The target was a DUF4399 domain-containing protein from Betaproteobacteria, possibly just one domain of it. The site lay across several β-strands and their adjoining loops, a mostly polar surface of serines, threonines and aspartates with a few nonpolar patches. All structures and binding effects described here were computed predictions, not measurements.

Target sequence: MKLLKHLLICFSLAIPTSSALAADAAADGSITITSPADGVVLKSAMGNKVDFDVHLSAKDNHVHIYVDNQKPIVYQDVGRCPCSVDLPDLTPGKHTIAVKEATSSHALTGIQSIVTVTVK

Starting nanobody: QVQLVETGGGLVQAGGSLRLSCAASGNIYRILAMGWYRQAPGKQRELVAAISNFGRIEYADSVQGRFTISRDNAKNAVYLQMNSLTPEDTAVYFCNALVRLENSPRKTYNYWGQGTQVTVSS

Predicted structure:
């Protein structure tokens, strides 16, 4: 259960004051890009997708999807993940694809997953 | 908590075939993806092939059409059939897995095997 997890985490690190609320919320969240595989070479500029699994650290959070740290795709339908989201067309060359958790006010929480791909 | 064990490496002549196997063991709740990376001397580790729990398969361009990745979910295993090998395929091949553990089923961990040498002679 999440409550037991909170108690166990606090005992390991011995930083009691600032970590009780924020650290427990961060410890509950995760994002995993399952495709593209890190380092893959993509054959097409078009039709690429990012597949990811997400465990939100707070229920009103959502994700931002970045290509090369540009203006993100804001994706709020994460209650039905695992998710697959269309990427914009990618120019030839190296790109980063990142899925990052954001609060309802669009502040990044630090929970993220990043892969690097190359488009031919 | 999880171990990946590669087998099937070795020495083969150009044009030959090898089949690599990797089995994951430990306190596995779920495997989200498995794959193969390789590293030749003086080069960075590169993706060879990957397969996700959605069944999406990805190959490096240099191996497309020659290598086939497959998996056996009952054995938590992934395989790489390598055909038409050339000396440029010589490398240490590493198994990789993205895993959810039984005691931490909401976190994903990235595991690597120790690697198996593949040497393709002319």
């Amino acid at each position: 259960m999440k409550l037991l997890k909170h108690l166990l985490i606090c005992f390991s690190l011995a930083i009691p004051t600032s970590s009780a609320l924020a650290a427990d919320a961060a410890a509950d969240g995760s994002i995993t890009i399952t495709s593209p595989a890190d380092g893959v070479v993509l054959k097409s500029a078009m039709g690429n997708k990012v597949d990811f699994d997400v465990h939100l650290s707070a229920k009103d959070n959502h994700v931002h999807i970045y290509v090369d740290n540009q203006k993100p795709i804001v994706y709020q339908d994460v209650g039905r993940c695992p998710c697959s989201v269309d990427l914009p067309d990618l120019t030839p060359g190296k790109h980063t694809i990142a899925v990052k958790e954001a609060t309802s006010s669009h502040a990044l929480t630090g929970i993220q997953s990043i892969v690097t791909v190359t488009v031919k | 908590q999880v171990q990946l064990v590669e087998t099937g490496g070795g020495l083969v002549q150009a044009g030959g075939s090898l089949r690599l196997s990797c089995a994951a063991s430990g306190n596995i709740y779920r495997i989200l993806a498995m794959g193969w990376y390789r590293q030749a001397p003086g080069k960075q580790r590169e993706l060879v092939a990957a397969i996700s729990n959605f069944g999406r398969i990805e190959y490096a361009d240099s191996v497309q059409g020659r290598f086939t990745i497959s998996r056996d979910n009952a054995k938590n295993a992934v395989y790489l059939q390598m055909n038409s090998l050339t000396p440029e395929d010589t490398a240490v091949y590493f198994c990789n897995a993205l895993v959810r553990l039984e005691n931490s089923p909401r976190k994903t961990y990235n595991y690597w095997g120790q690697g198996t040498q593949v040497t393709v002679s002319s």

Residues are numbered sequentially along each chain, not by an antibody scheme, and every swap was in the nanobody. At the start, its CDR2 lay over the target's Thr34, Ser35 and Asp51, while CDR3 reached toward the target's Asp28, Asp53 and His55.

The first candidate, S52N in CDR2, came out far ahead in the prediction. The binder's Ser52 had only rested against target Thr34. Asparagine kept that contact and hydrogen-bonded to both Thr34 and target Asp51, probably because its longer amide reached partners that the short hydroxyl could not. This became the working design.

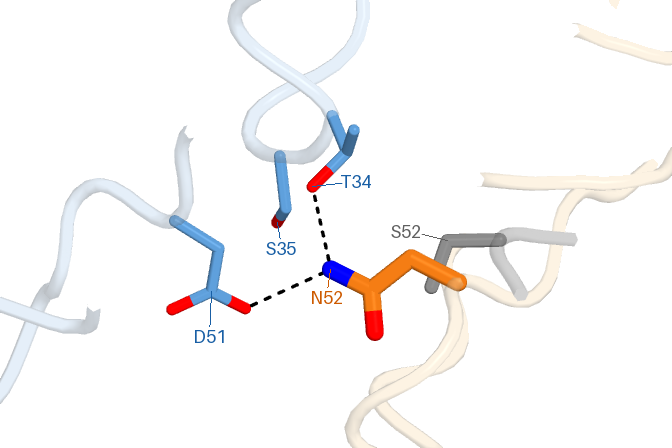
S52N beside target Thr34, Ser35 and Asp51, with the old side chain in gray, the new one in orange and the target's residues in blue. In every panel, a dashed line is a polar contact in that particular model; the text goes by what most predictions agree on, which may be fewer bonds.

N52S/E58N/R106G was predicted to bind far more weakly, and the model could not place it reliably. Besides undoing the previous gain, it shortened CDR2's Glu58, which had hydrogen-bonded to target Ser35 and the Ala37 backbone. It also removed the side chain of CDR3's Arg106, which had paired with target Asp28 and lain against His55. The reversal was a likely contributor, but the three effects could not be separated.

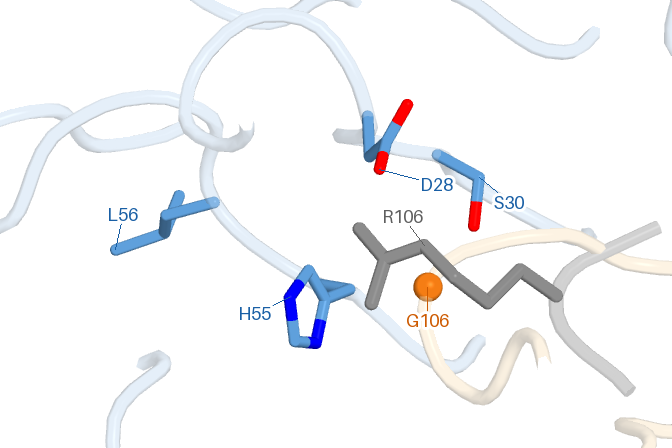
R106G with target Asp28, Ser30, His55 and Leu56.

With N52T/N53S/E58N, all in CDR2, predicted affinity fell sharply, again without a trustworthy pose. The binder's Asn53 had only grazed target Thr34 and Pro82, whereas Asn52 and Glu58 had both made hydrogen bonds. Threonine, short like serine, may have been unable to span target Thr34 and Asp51.

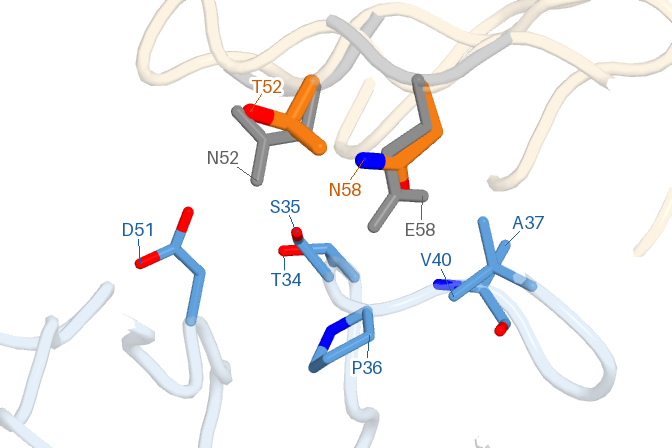
E58N and N52T, laid onto the earlier design's pose, with target Thr34, Ser35, Pro36, Ala37, Val40 and Asp51.

L32W/P105L/K107L was much less likely to bind, by the model, which found no dependable placement for it. CDR1's Leu32 had sat against target Thr32, while CDR3's Pro105 and Lys107 had made only glancing contacts. Tryptophan may have been too bulky there, though losing the proline's rigidity or the lysine's charge could also have mattered.

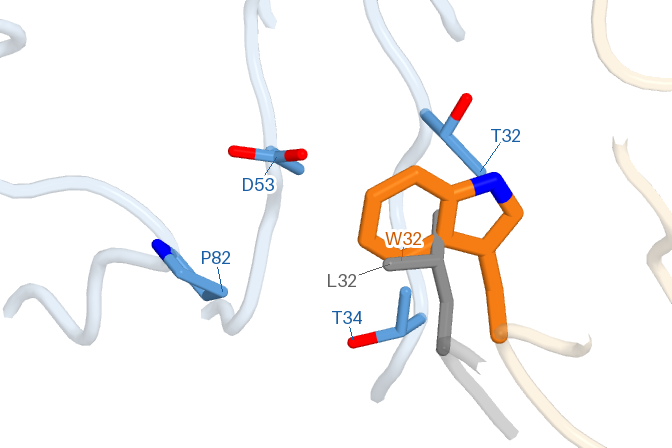
L32W with target Thr32, Thr34, Asp53 and Pro82.

R30K/F54Q/E58N came out ahead in the prediction. In CDR1, Arg30 had held no steady contact, but Lys30 formed a salt bridge with target Asp53. In CDR2, Phe54 had covered target Asp51, Pro82, Cys83 and Ser84; glutamine stayed against the first two and hydrogen-bonded to the Cys83 backbone. The binder's Asn58 gave up the bond to target Ser35 but kept the one to the Ala37 backbone.

Trading a glutamate and an aromatic ring for amides plausibly suited this polar, aspartate-bearing face, although no single swap could be credited. E58N, present in two earlier losses, was evidently tolerable in this company. All three swaps entered the working design.

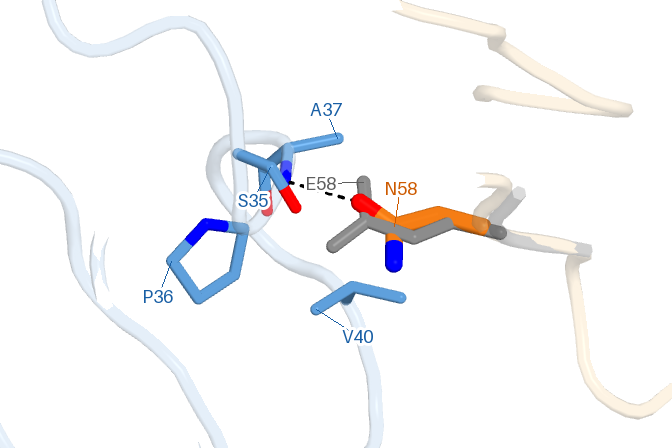
E58N with target Ser35, Pro36, Ala37 and Val40.

N53F/K107L was computed to be strongly unfavorable. Both swaps put hydrophobic groups at lightly engaged polar positions, and the nanobody adopted a different pose. Its Phe53 now skimmed target Asp28 rather than Thr34, and its Leu107 lay against target Gly110, away from the lysine's former neighbor Ser30. These contacts reflected the relocation without explaining it.

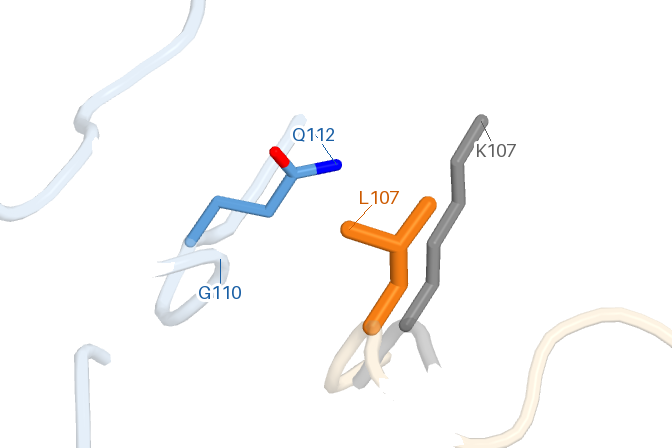
K107L with target Gly110 and Gln112, the old binder laid onto the new pose.

N53E alone left predicted affinity essentially unchanged. Where the asparagine had brushed target Thr34, glutamate leaned on target Pro82 but brought its negative charge close to target Asp53. Added contact and repulsion may have cancelled, and the working design kept Asn53.

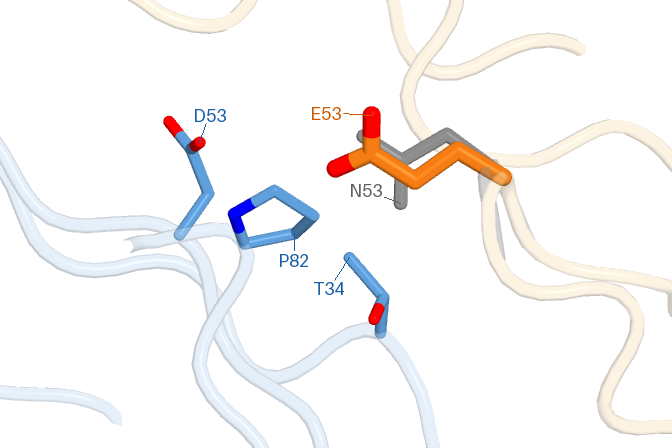
N53E with target Thr34, Asp53 and Pro82.

Q54W/R56Y/R100H fell far behind in the prediction. The binder's Trp54 spread over the patch around target Pro82 but lost the hydrogen bond to the Cys83 backbone. CDR2's Arg56 had formed a salt bridge with target Asp51 and a hydrogen bond with Ser84, whereas tyrosine merely lay against Ser35. In CDR3, His100 lost the arginine's links to target Ser30 and Asp53. Aromatic bulk apparently could not make up for the lost polar pairings.

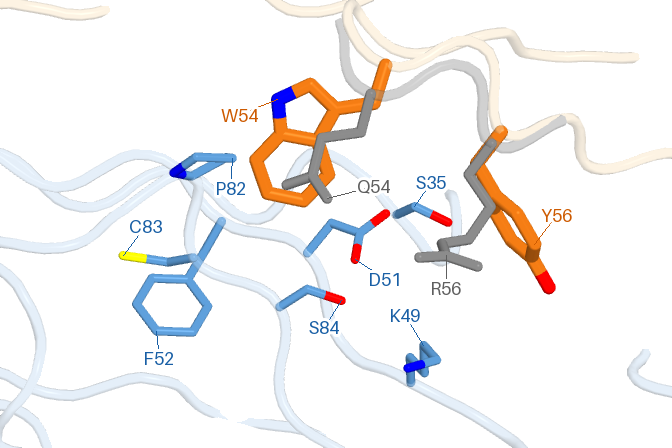
Q54W and R56Y with target Ser35, Lys49, Asp51, Phe52, Pro82, Cys83 and Ser84.

Predicted affinity also dropped steeply with Q54S/T108D. The binder's Ser54 only just reached target Pro82 and no longer bonded to the Cys83 backbone. CDR3's Thr108 had hydrogen-bonded to target Thr32, while aspartate touched it without that bond and added negative charge near an acidic surface. New contacts elsewhere, including binder Asn58 to target Ser35, did not compensate.

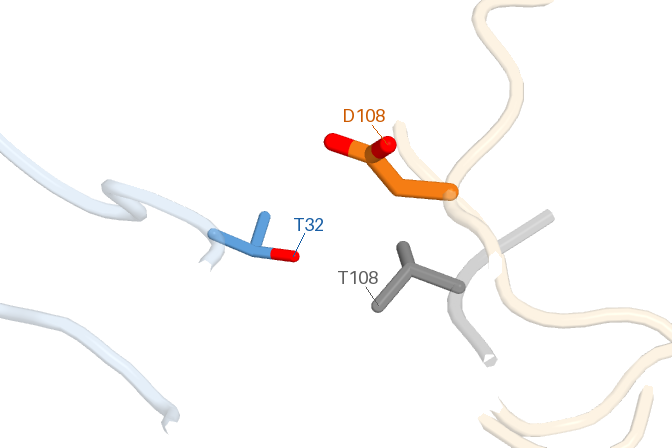
T108D with target Thr32.

L32N/R56L/R106N was predicted to bind much more weakly and yielded no reliable complex. It replaced the leucine lying against target Thr32 and Asp53, along with the arginines paired with target Asp51 and Asp28. Neither leucine nor asparagine can form a salt bridge, so lost charge pairing was a plausible cause.

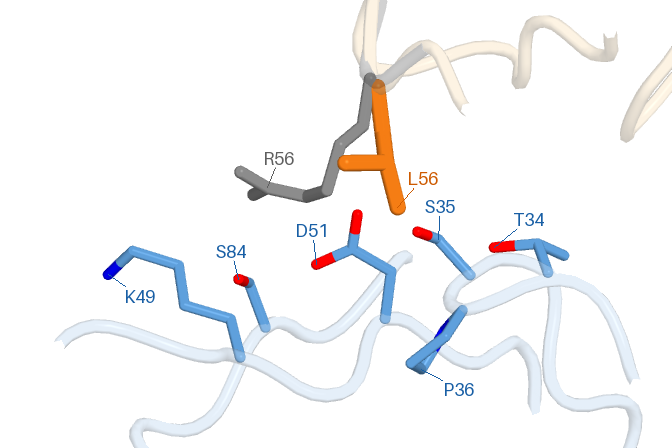
R56L, laid onto the earlier design's pose, with target Thr34, Ser35, Pro36, Lys49, Asp51 and Ser84.

R56Y on its own came out far behind. Tyrosine still touched target Asp51, but the salt bridge was gone, as were the hydrogen bond to target Ser84 and the contacts with Ser35 and Lys49. This isolated the importance of the binder's Arg56, whose long, positively charged side chain seemed well matched to that spot. The swap could by itself have accounted for the loss with Q54W/R56Y/R100H.

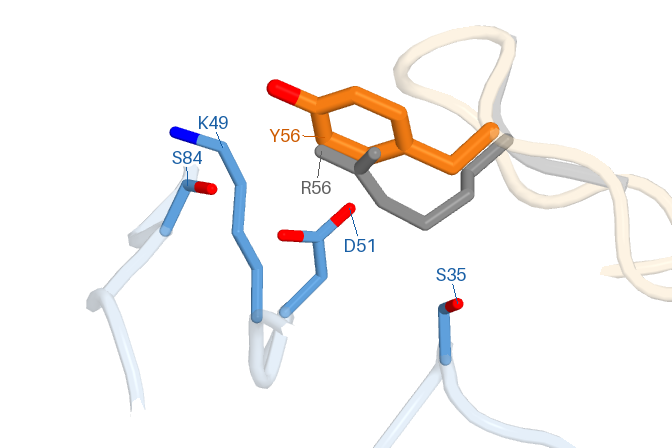
R56Y with target Ser35, Lys49, Asp51 and Ser84.

K107T in CDR3 was computed to be unfavorable. The lysine had hardly touched target Ser30, and threonine hardly touched target Asp24, so direct contacts did not explain the decrease. A positive charge near the target's Asp24 and Asp28 may have helped at a distance.

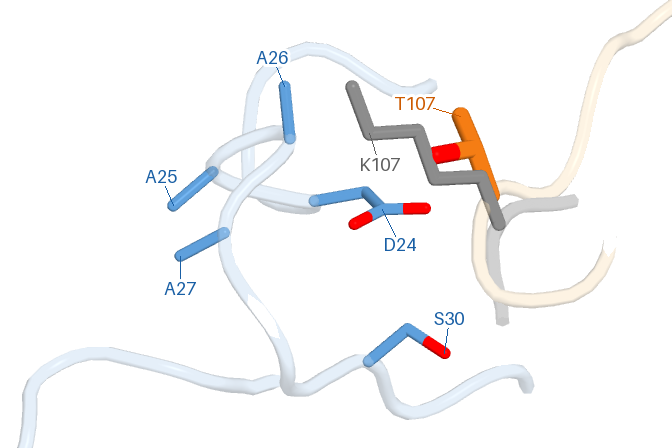
K107T with target Asp24, Ala25, Ala26, Ala27 and Ser30.

L98P/R100N, both in CDR3, was predicted to bind more tightly. Proline, like the leucine before it, scarcely met target Thr32. Asn100 surrendered the arginine's salt bridge to target Asp53 and its hydrogen bond to Ser30, only brushing Asp53 and His55. The contacts therefore did not account for the gain. Proline may have steadied the loop, and the binder's Lys30 may have made another partner for target Asp53 unnecessary. Both swaps were carried into the working design.

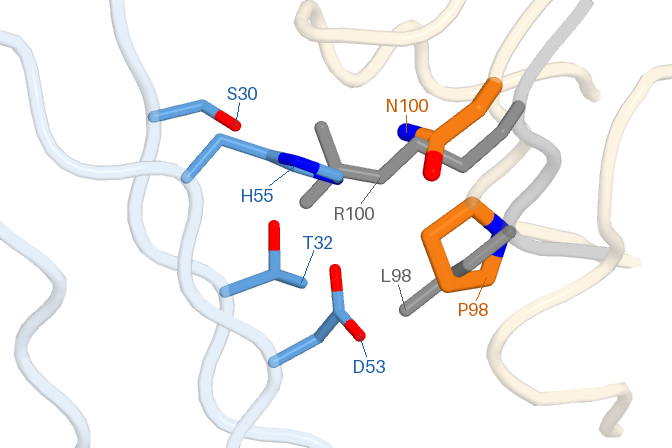
R100N and L98P with target Ser30, Thr32, Asp53 and His55.

L32M/P98T made no real difference to the prediction. The binder's Met32 lay against target Thr32 and Asp53 much as leucine had, and its Thr98 remained marginal to the interface. A flexible nonpolar side chain of similar size seemed acceptable at position 32, and proline did not appear essential at 98. The working design stayed as it was.

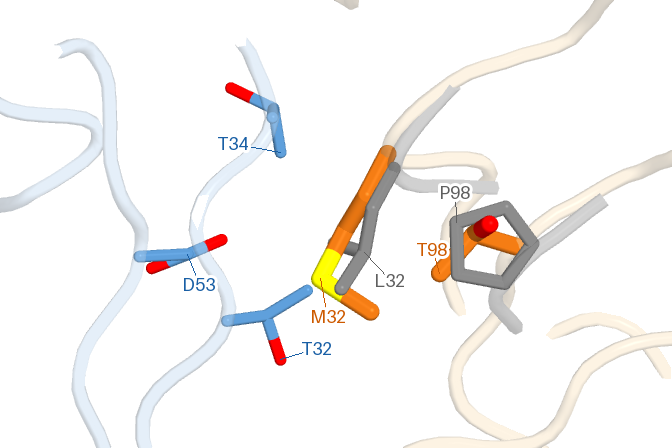
L32M and P98T with target Thr32, Thr34 and Asp53.

L32I/R56N was far less likely to bind, by the model, and its pose shifted. The binder's Ile32 kept target Thr32 but lost Asp53. Its Asn56 hydrogen-bonded to target Asp51, without the arginine's salt bridge or its reach to Ser35 and Lys49. A neutral hydrogen bond was apparently a poor substitute, though the isoleucine may have shared the blame.

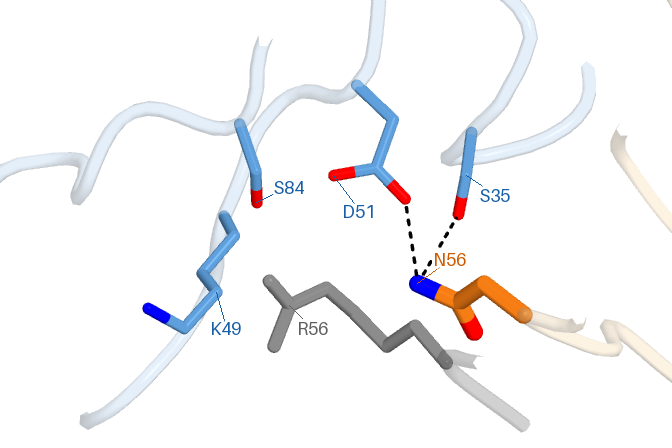
R56N with target Ser35, Lys49, Asp51 and Ser84.

Q54Y/R56I/R106G brought a large decrease in predicted affinity, and no pose could be trusted. It removed the glutamine bonded to the target's Cys83 backbone and the arginines paired with target Asp51 and Asp28. Given the result for R56Y alone, losing Arg56 was probably a substantial part of the cost.

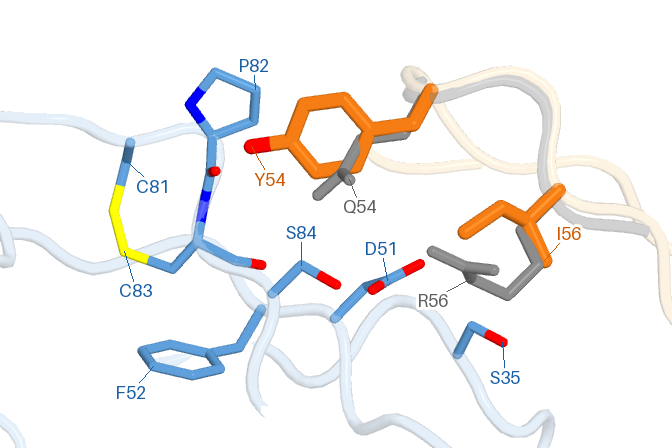
Q54Y and R56I, laid onto the earlier design's pose, with target Ser35, Asp51, Phe52, Cys81, Pro82, Cys83 and Ser84.

The best design overall was thus the one reached with L98P/R100N, carrying R30K/S52N/F54Q/E58N/L98P/R100N relative to the start. It was predicted to bind far more tightly than the starting nanobody, with a confidently modelled interface.

Final nanobody: QVQLVETGGGLVQAGGSLRLSCAASGNIYKILAMGWYRQAPGKQRELVAAINNQGRINYADSVQGRFTISRDNAKNAVYLQMNSLTPEDTAVYFCNAPVNLENSPRKTYNYWGQGTQVTVSS

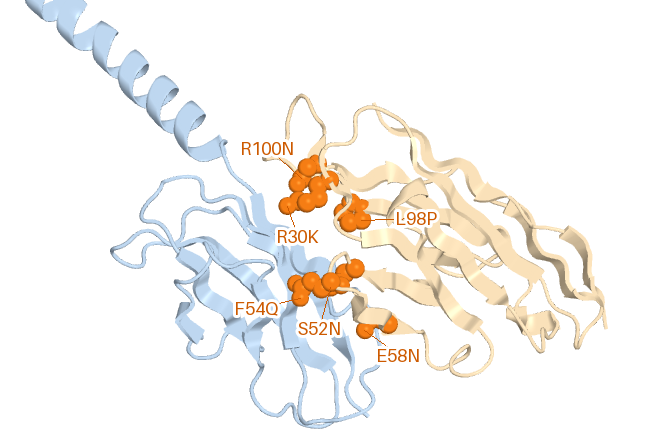
The whole final complex, with the target in pale blue, the binder in pale orange and the side chains that differ from the start as orange spheres.

Against this target, the predictions favored a binder that met the aspartates with positive charges and the strands and loops with hydrogen bonds. The clearest evidence concerned CDR2, with Asn52 spanning target Thr34 and Asp51, and Arg56 pairing with Asp51. Binder amides at 54 and 58 reached the target backbone at Cys83 and Ala37, while binder Lys30 and Arg106 paired with target Asp53 and Asp28, although these four were only changed in combinations.

Around this core, the favored design kept Lys107, which ended up bonded to the target's Ala27 backbone, and placed Thr108 and a medium-sized nonpolar residue at 32 against target Thr32. Its framework set Leu47 against target Ala37 and Val40, and paired Asp61 with target Lys120. Arginine was dispensable at binder position 100. The predictions argued against replacing Arg56, shortening Asn52 or giving up Lys107 and, less directly, against removing Arg106, shrinking Gln54, making position 108 acidic or adding bulky aromatics at 32, 53 or 54.